Scientist: A methionine on a helix of the ribosomal silencing factor RsfS, from Bacillota, is where this nanobody's CDR1 and CDR3 both meet their target.

The target sequence is MELSPHDLAMAMAEILLNKKAIDVQVLRIGDLSVLADYFVICTGSSSTQVKSLAEEVESRLSERGIEPHHIEGHRSTSWILLDYSSVVLHVFYQESREFYRLEHMWADAEKLDLSALGRA

The starting nanobody is EVKLVESGGGLVQPGGSLRLSCAASGFTFRADLSGWYRQTPGKQRDLVADISSRGTRYYGDSVKGRFTISRDNTKNTVYLQMNSLKPEDTAVYYCARLTYTKRGPHPYWGQGTQVTVSS

Predicted structure:
Amino acid sequence: MELSPHDLAMAMAEILLNKKAIDVQVLRIGDLSVLADYFVICTGSSSTQVKSLAEEVESRLSERGIEPHHIEGHRSTSWILLDYSSVVLHVFYQESREFYRLEHMWADAEKLDLSALGRA
Amino acid sequence: EVKLVESGGGLVQPGGSLRLSCAASGFTFRADLSGWYRQTPGKQRDLVADISSRGTRYYGDSVKGRFTISRDNTKNTVYLQMNSLKPEDTAVYYCARLTYTKRGPHPYWGQGTQVTVSS
């Protein structure tokens, strides 16, 4: 039903890892910005995978009654943003990830440990 | 309407210093990341330094210890203090400001200012 911001971010990360997203990261930004508590960032290997990753997250969360507040770049193949209020997901194609440098922008944000998600 | 005004470039001898400024005018916004890139003819722009809205700084390896980035939020201005300048620092220096919103990141660029280091 409802998830804490942390648990929502980790649920997104798990879905992305299972869908073979590249370089999945969860950044804790709640103490650094009012925009969200967490950013989830990943890379898709193609424009098709970028769309597929975003759709899988949206679909899996919708099964739990969790819907995004808004979606940006939905028709774009370079990146897609899913805004779940407390957690914002960014799915990038590689060139877009390098250009926008979100990890550098938020370099002092804590990166959550995702190793437990890969032990299933 | 967003305009970035760069200043402070010029000609300086090796070992000299310059201070670059990048003032944002015509708008009020919080830049989440502000920085400086440099470019020589035929090459891609290289990140020199950046500073986050909270003051966290990053420096490229070739400028660490010689350059200092800072900002003044009351003037909406970002500074690059360049000390111990070398001929390889010769380039056009561009100010970049990124504002992140719930609709994604929005980059803004200045027009560039020439820095030339030669004897």

Colleague: Numbering runs sequentially along each chain, with no antibody scheme. The structures and binding effects are all predictions, so experiments might show something different.

Scientist: The first mutant combines D32I in CDR1 with Y100M and K102Q in CDR3. Binder D32 rests on target M105. Binder Y100 sits among target L35, F39, L102 and M105 and hydrogen-bonds to H90, while binder K102 forms a salt bridge with target D83. True or false: the mutant no longer binds as well as its parent.

Colleague: True, it is predicted to bind less well. No reliable pose emerges, and the swaps can't be judged separately.

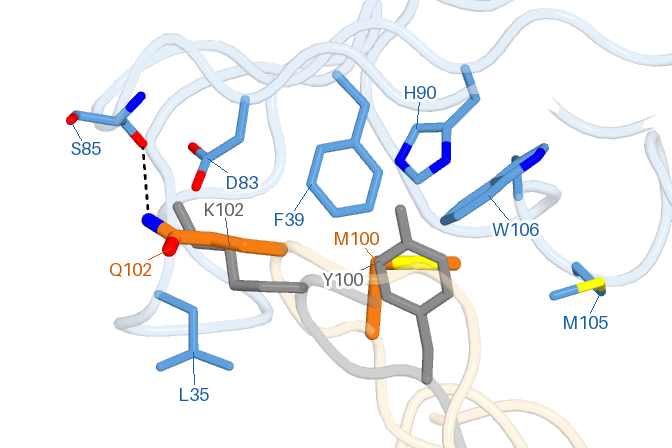
Binder swaps Y100M and K102Q, with old side chains gray and new ones orange, near target L35, F39, D83 and H90 in blue. Here and below, any dashes link polar atoms that lie close in one sampled model; some don't hold up in repeat predictions, and the text doesn't count them.

Scientist: Would you expect Y100W alone, replacing the binder tyrosine that bonds to target H90, to destabilise the complex?

Colleague: Yes, the complex is likely destabilised, and its arrangement becomes uncertain. Tryptophan is aromatic but bulkier and has no hydroxyl, so tyrosine's shape or hydrogen bond may matter.

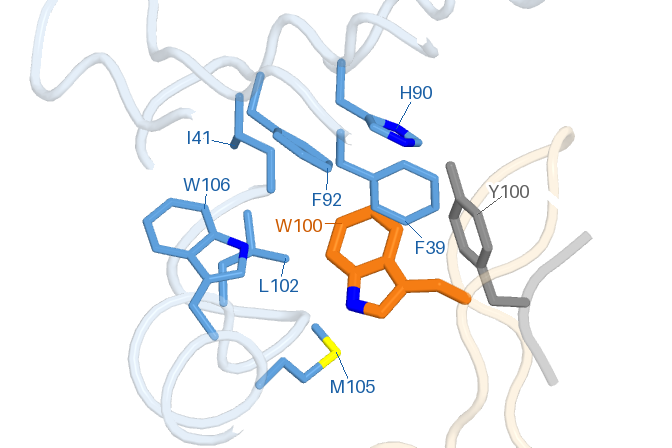
Binder Y100W near target F39, H90, L102 and M105.

Scientist: Besides pairing with target D83, binder K102 bonds to the backbone of target L35 and S85. Does K102R compromise binding?

Colleague: No, it roughly matches the parent in the predictions. Arginine keeps the salt bridge and both backbone bonds, which probably makes the two interchangeable here. The parent retains lysine.

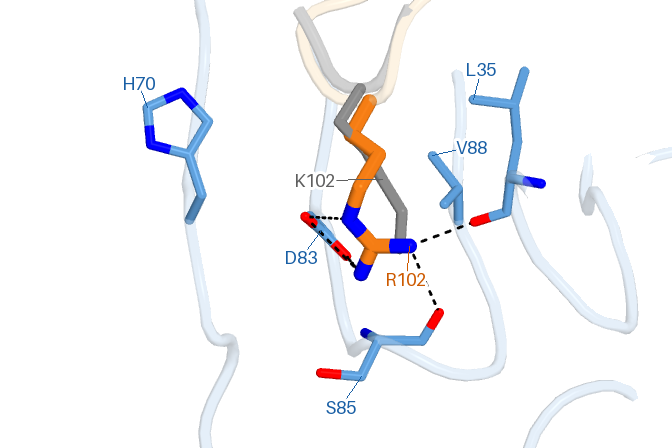
Binder K102R near target L35, D83 and S85.

Scientist: Y100V, K102M and R103Q replace that tyrosine, that lysine and a CDR3 arginine lying against target H70. Is this mutant predicted to bind more strongly?

Colleague: No, it appears to bind more weakly, with no dependable pose. Losing the ring or either positive charge could contribute.

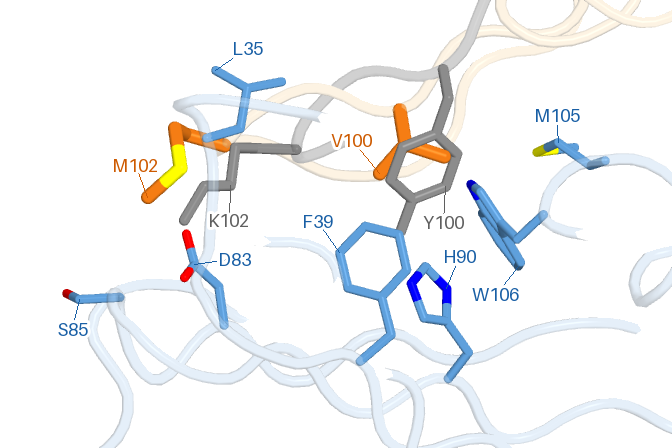
Binder Y100V and K102M near target L35, F39, D83 and H90.

Scientist: G104 in CDR3 only grazes target W79 and L81. True or false: with G104V, the nanobody no longer binds as well.

Colleague: True, predicted binding is weaker, and the binder can't be placed with confidence. The loop may need glycine's flexibility or small size.

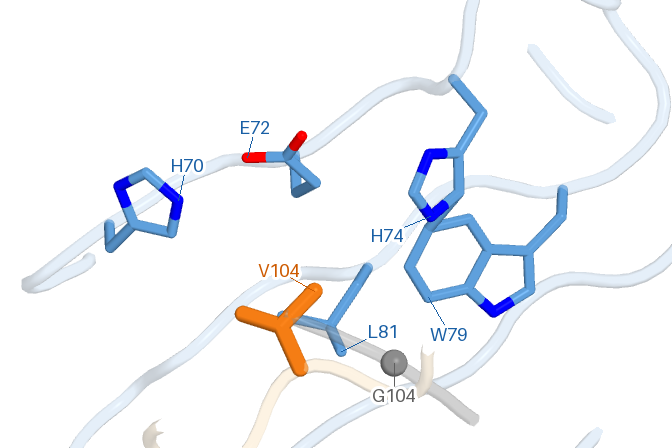
Binder G104V near target E72, W79 and L81.

Scientist: T99 in CDR3 has no steady contact with the target. Would you expect T99V to destabilise the complex?

Colleague: No, the complex is likely stabilised, and by a lot. This mutant becomes the parent. Valine makes no steady contact either, but binder S52 and R54 now meet target M105 in place of binder D32 and L33, and R54 bonds to the backbone of target L32. Exchanging a hydroxyl for a methyl may act indirectly, by changing how CDR3 sits.

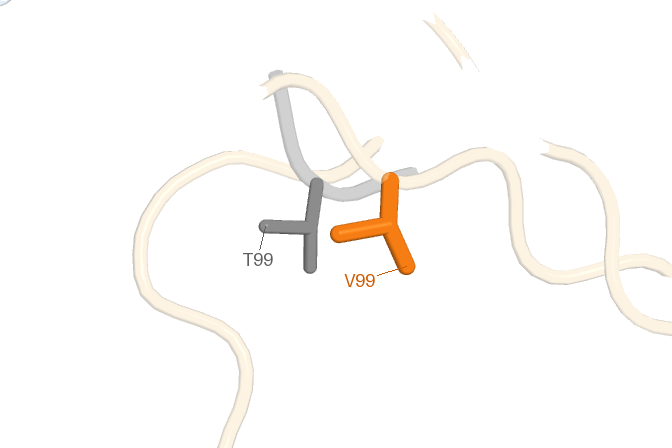
Binder T99V, with no target residue close enough to draw.

Scientist: In this parent, D50 in CDR2 forms a salt bridge with target R101 and a hydrogen bond with target H104. Does D50E compromise binding?

Colleague: Yes, it is predicted to compromise it severely. Glutamate keeps both interactions, but the contacts that binder S52 and R54 gain with T99V disappear. The longer side chain may shift the binder in a way this parent accommodates poorly.

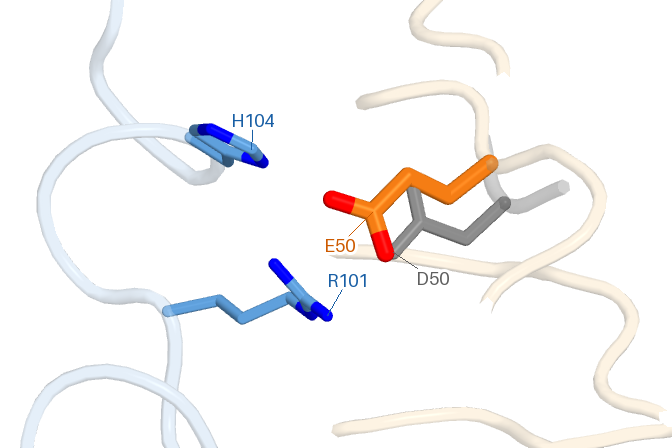
Binder D50E near target R101 and H104.

Scientist: Now D50E comes with S53I and L98N. S53 in CDR2 brushes target M105, and L98 in CDR3 leans on target F99. Is this mutant predicted to bind more strongly?

Colleague: No, it appears to bind far more weakly. Without a trustworthy pose, the contacts can't explain why.

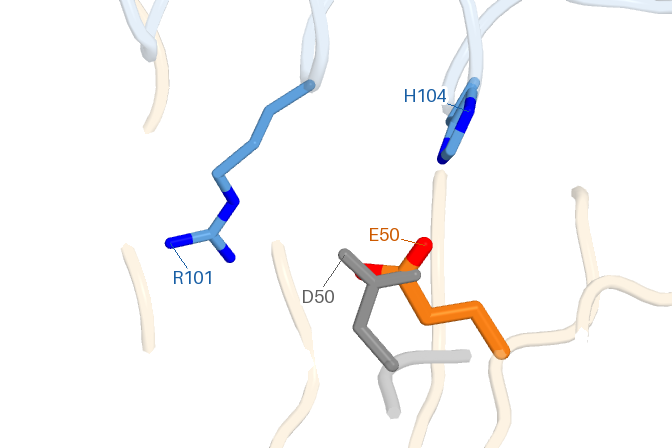
The binder's D50E swap beside target R101 and H104.

Scientist: R54 in CDR2 touches target L32 and M105 and forms a salt bridge with target D108. True or false: with R54G, binding falls short of the parent's.

Colleague: True, it is predicted to fall far short. Glycine scarcely reaches target D108, and losing both arginine's charge and its long packing surface is the likely cost.

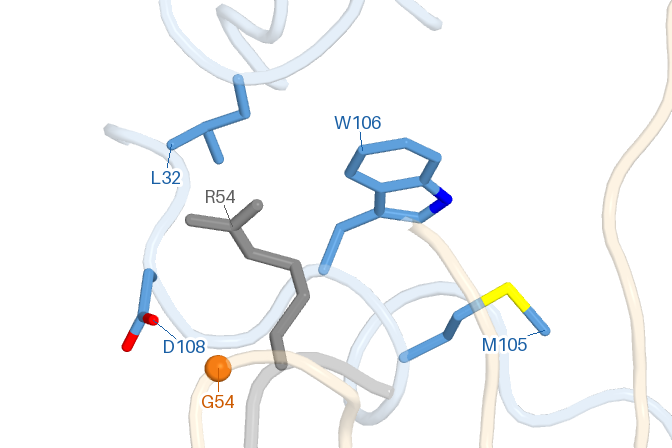
Binder R54G near target L32, M105 and D108.

Scientist: Would you expect L98F, at the binder leucine resting on target F99, to destabilise the complex?

Colleague: Yes, it is likely destabilised. Phenylalanine reaches both F99 and Y100 of the target, but binder S52 loses target M105 and binder R103 stops packing against target E72. The bigger ring may gain local contact at the expense of the fit elsewhere.

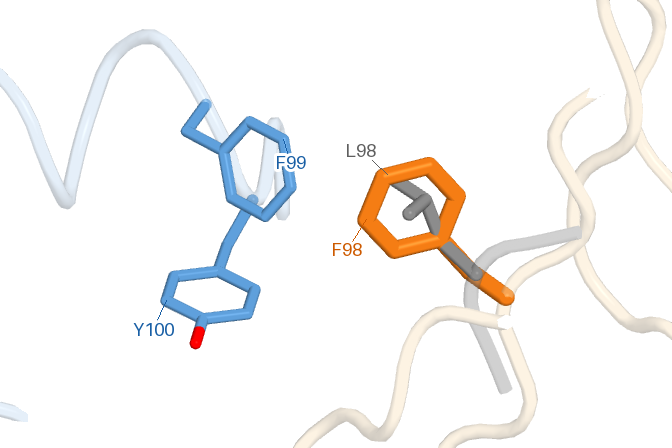
Binder L98F near target F99 and Y100.

Scientist: Take D50E and L98N with P107V. Binder D50 pairs with target R101, while L98 and P107 in CDR3 both lie against target F99. Does this combination compromise binding?

Colleague: No, it's a predicted improvement, and it becomes the parent. Binder N98 hydrogen-bonds to the backbone of target F99 and Y100, and binder V107 packs against both residues. Binder E50 keeps the polar interactions and adds packing against target R101. D50E and L98N fare badly alongside S53I, so context seems to matter. Perhaps valine helps position the asparagine's amide, but no single swap can take the credit.

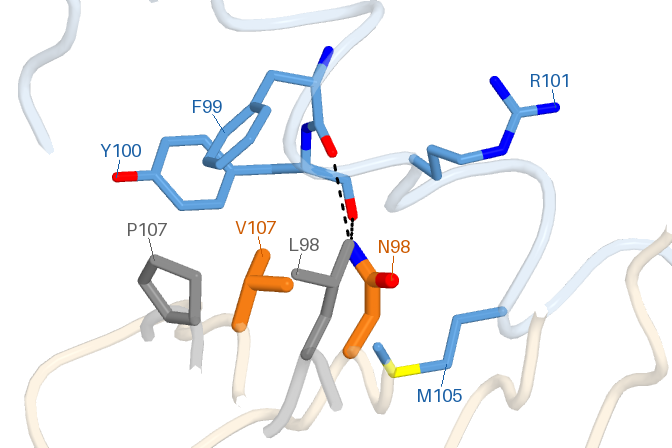
Binder L98N and P107V near target F99, Y100, R101 and M105.

Scientist: Binder S53 now has no lasting target contact. Is the S53I mutant predicted to bind more strongly?

Colleague: No, it appears to bind more weakly. Isoleucine finds no steady partner, and although some packing is gained elsewhere, binder N98 loses its bond to the backbone of target F99. The effect is probably indirect.

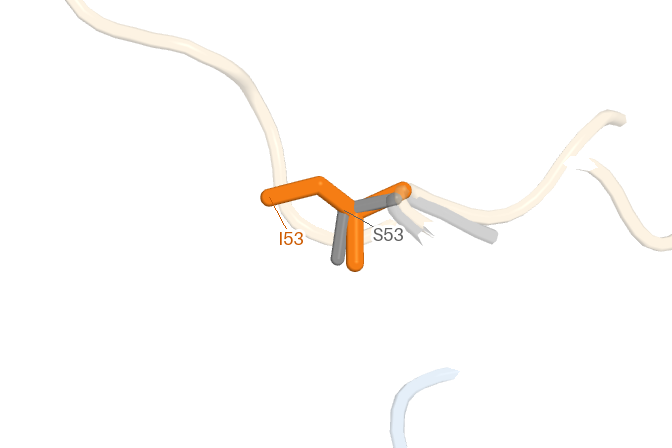
Binder S53I, with no target residue near enough to show.

Scientist: Consider R54N, Y100I and R103N together. The binder's R54 and R103 form salt bridges with target D108 and E72, respectively, and its Y100 still bonds to target H90. True or false: this mutant no longer binds as well as the parent.

Colleague: True, predicted binding is much weaker, and no convincing pose remains. The swaps remove both charges and the aromatic ring, any of which could matter.

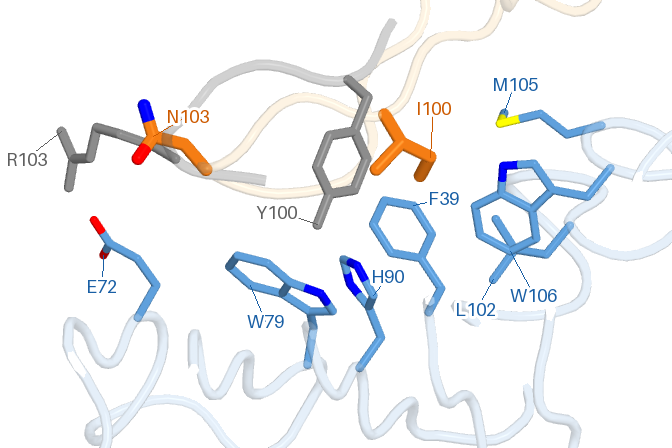
Binder Y100I and R103N near target F39, E72, W79 and H90.

Scientist: Y100W, K102H and V107I all fall in CDR3. Binder Y100 fills the pocket by target H90, binder K102 now just skims target H70, and binder V107 covers target F99 and Y100. Would you expect these swaps to destabilise the complex?

Colleague: Yes, it is likely destabilised a great deal. Tryptophan packs into the pocket but lacks the hydrogen bond to target H90, histidine makes only glancing contacts, and isoleucine keeps valine's partners. Binder R54 also loses its salt bridge, and binder N98 its bond to target F99. Packing apparently can't replace those polar links, though the blame can't be divided among the swaps.

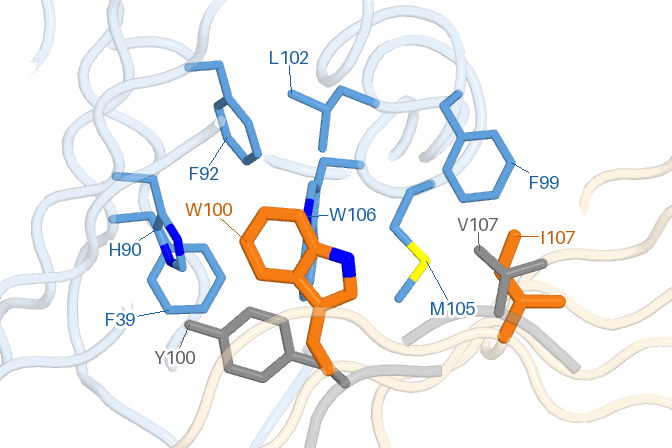
Binder Y100W and V107I near target F39, H90, F99 and W106.

Scientist: In this parent, binder Y100 touches target L35, F39, H90, L102 and W106. Does Y100W by itself compromise binding?

Colleague: Yes, the predicted loss is large, and the pose is unresolved. Tryptophan falls behind in both the starting design and this parent, which suggests the pocket suits tyrosine's size and hydroxyl.

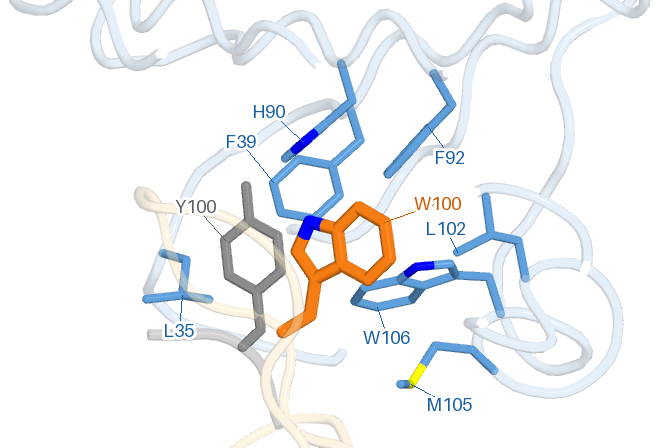
Binder Y100W near target L35, F39, H90 and W106.

Scientist: L33 in CDR1 lies along target R101, H104 and M105, while binder E50 and R54 pair with target R101 and D108. Is the mutant with L33E, E50Q and R54S predicted to bind more strongly?

Colleague: No, it appears to bind far more weakly, with no clear placement. Putting a charge at a packing position while removing both salt bridges is a plausible cause.

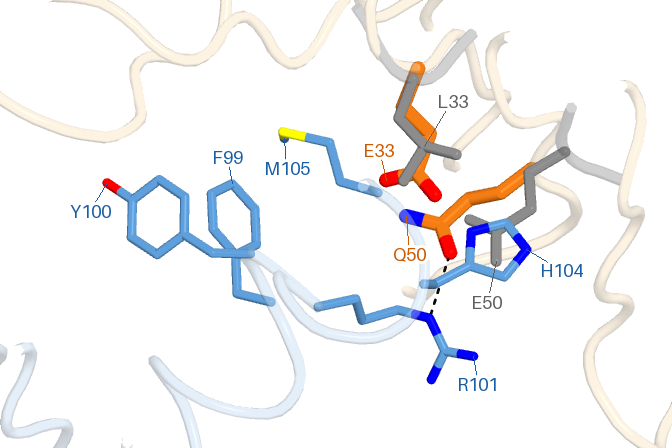
Binder L33E and E50Q near target R101, H104 and M105.

Scientist: Binder G104 now has only a faint contact with target L81. True or false: with G104Q, the nanobody no longer binds as well.

Colleague: True, it is predicted to bind less well. Glutamine hydrogen-bonds to target E72 and lies against target W79, but binder R103 loses its salt bridge to E72 and meets target L35 and D83 instead. Since valine also does worse here, adding a side chain may disturb the loop.

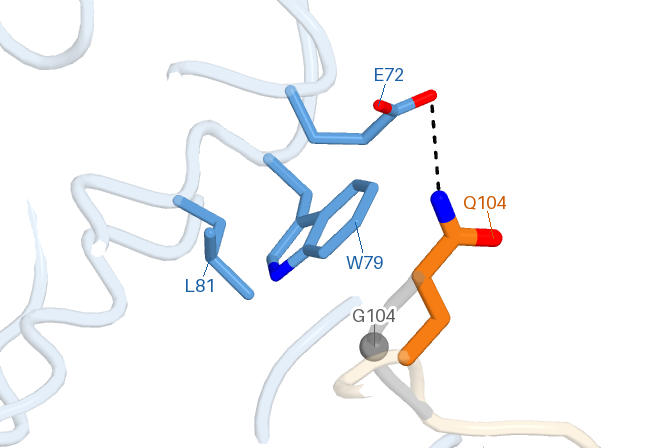
Binder G104Q near target E72, W79 and L81.

Scientist: Which design comes out best overall?

Colleague: The one carrying T99V plus D50E, L98N and P107V. It is predicted to bind far better than the start, with a confidently modelled interface.

Its sequence is EVKLVESGGGLVQPGGSLRLSCAASGFTFRADLSGWYRQTPGKQRDLVAEISSRGTRYYGDSVKGRFTISRDNTKNTVYLQMNSLKPEDTAVYYCARNVYTKRGPHVYWGQGTQVTVSS

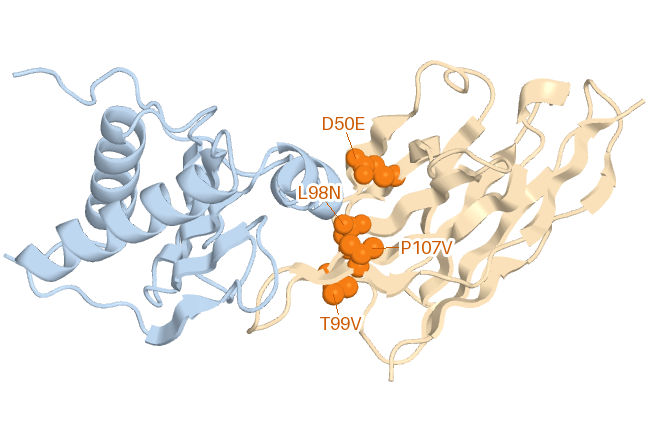
The final complex, with the target pale blue, the binder pale orange and side chains that differ from the start as orange spheres.

Scientist: So what does this target want from a binder?

Colleague: The predictions favor a tyrosine at binder position 100, with its ring among target L35, F39, L102 and W106 and a hydrogen bond to H90. Around it they favor complementary charges: binder R54 for target D108, an acid at binder 50 for target R101, and possibly binder R103 for target E72, though that arginine is never swapped alone.

Along the target's helical stretch, the favored binder has leucine at 33 for packing, asparagine at 98 for backbone bonds and valine at 107 against the aromatic residues. Those last two are supported only as a set with glutamate at 50. Valine at binder 99 brings a large predicted gain without steady contact of its own.

The predictions argue against replacing binder Y100, even with tryptophan, stripping the side chain from R54, adding bulk at binder 53, 98 or 104, or lengthening the acid at 50 on its own.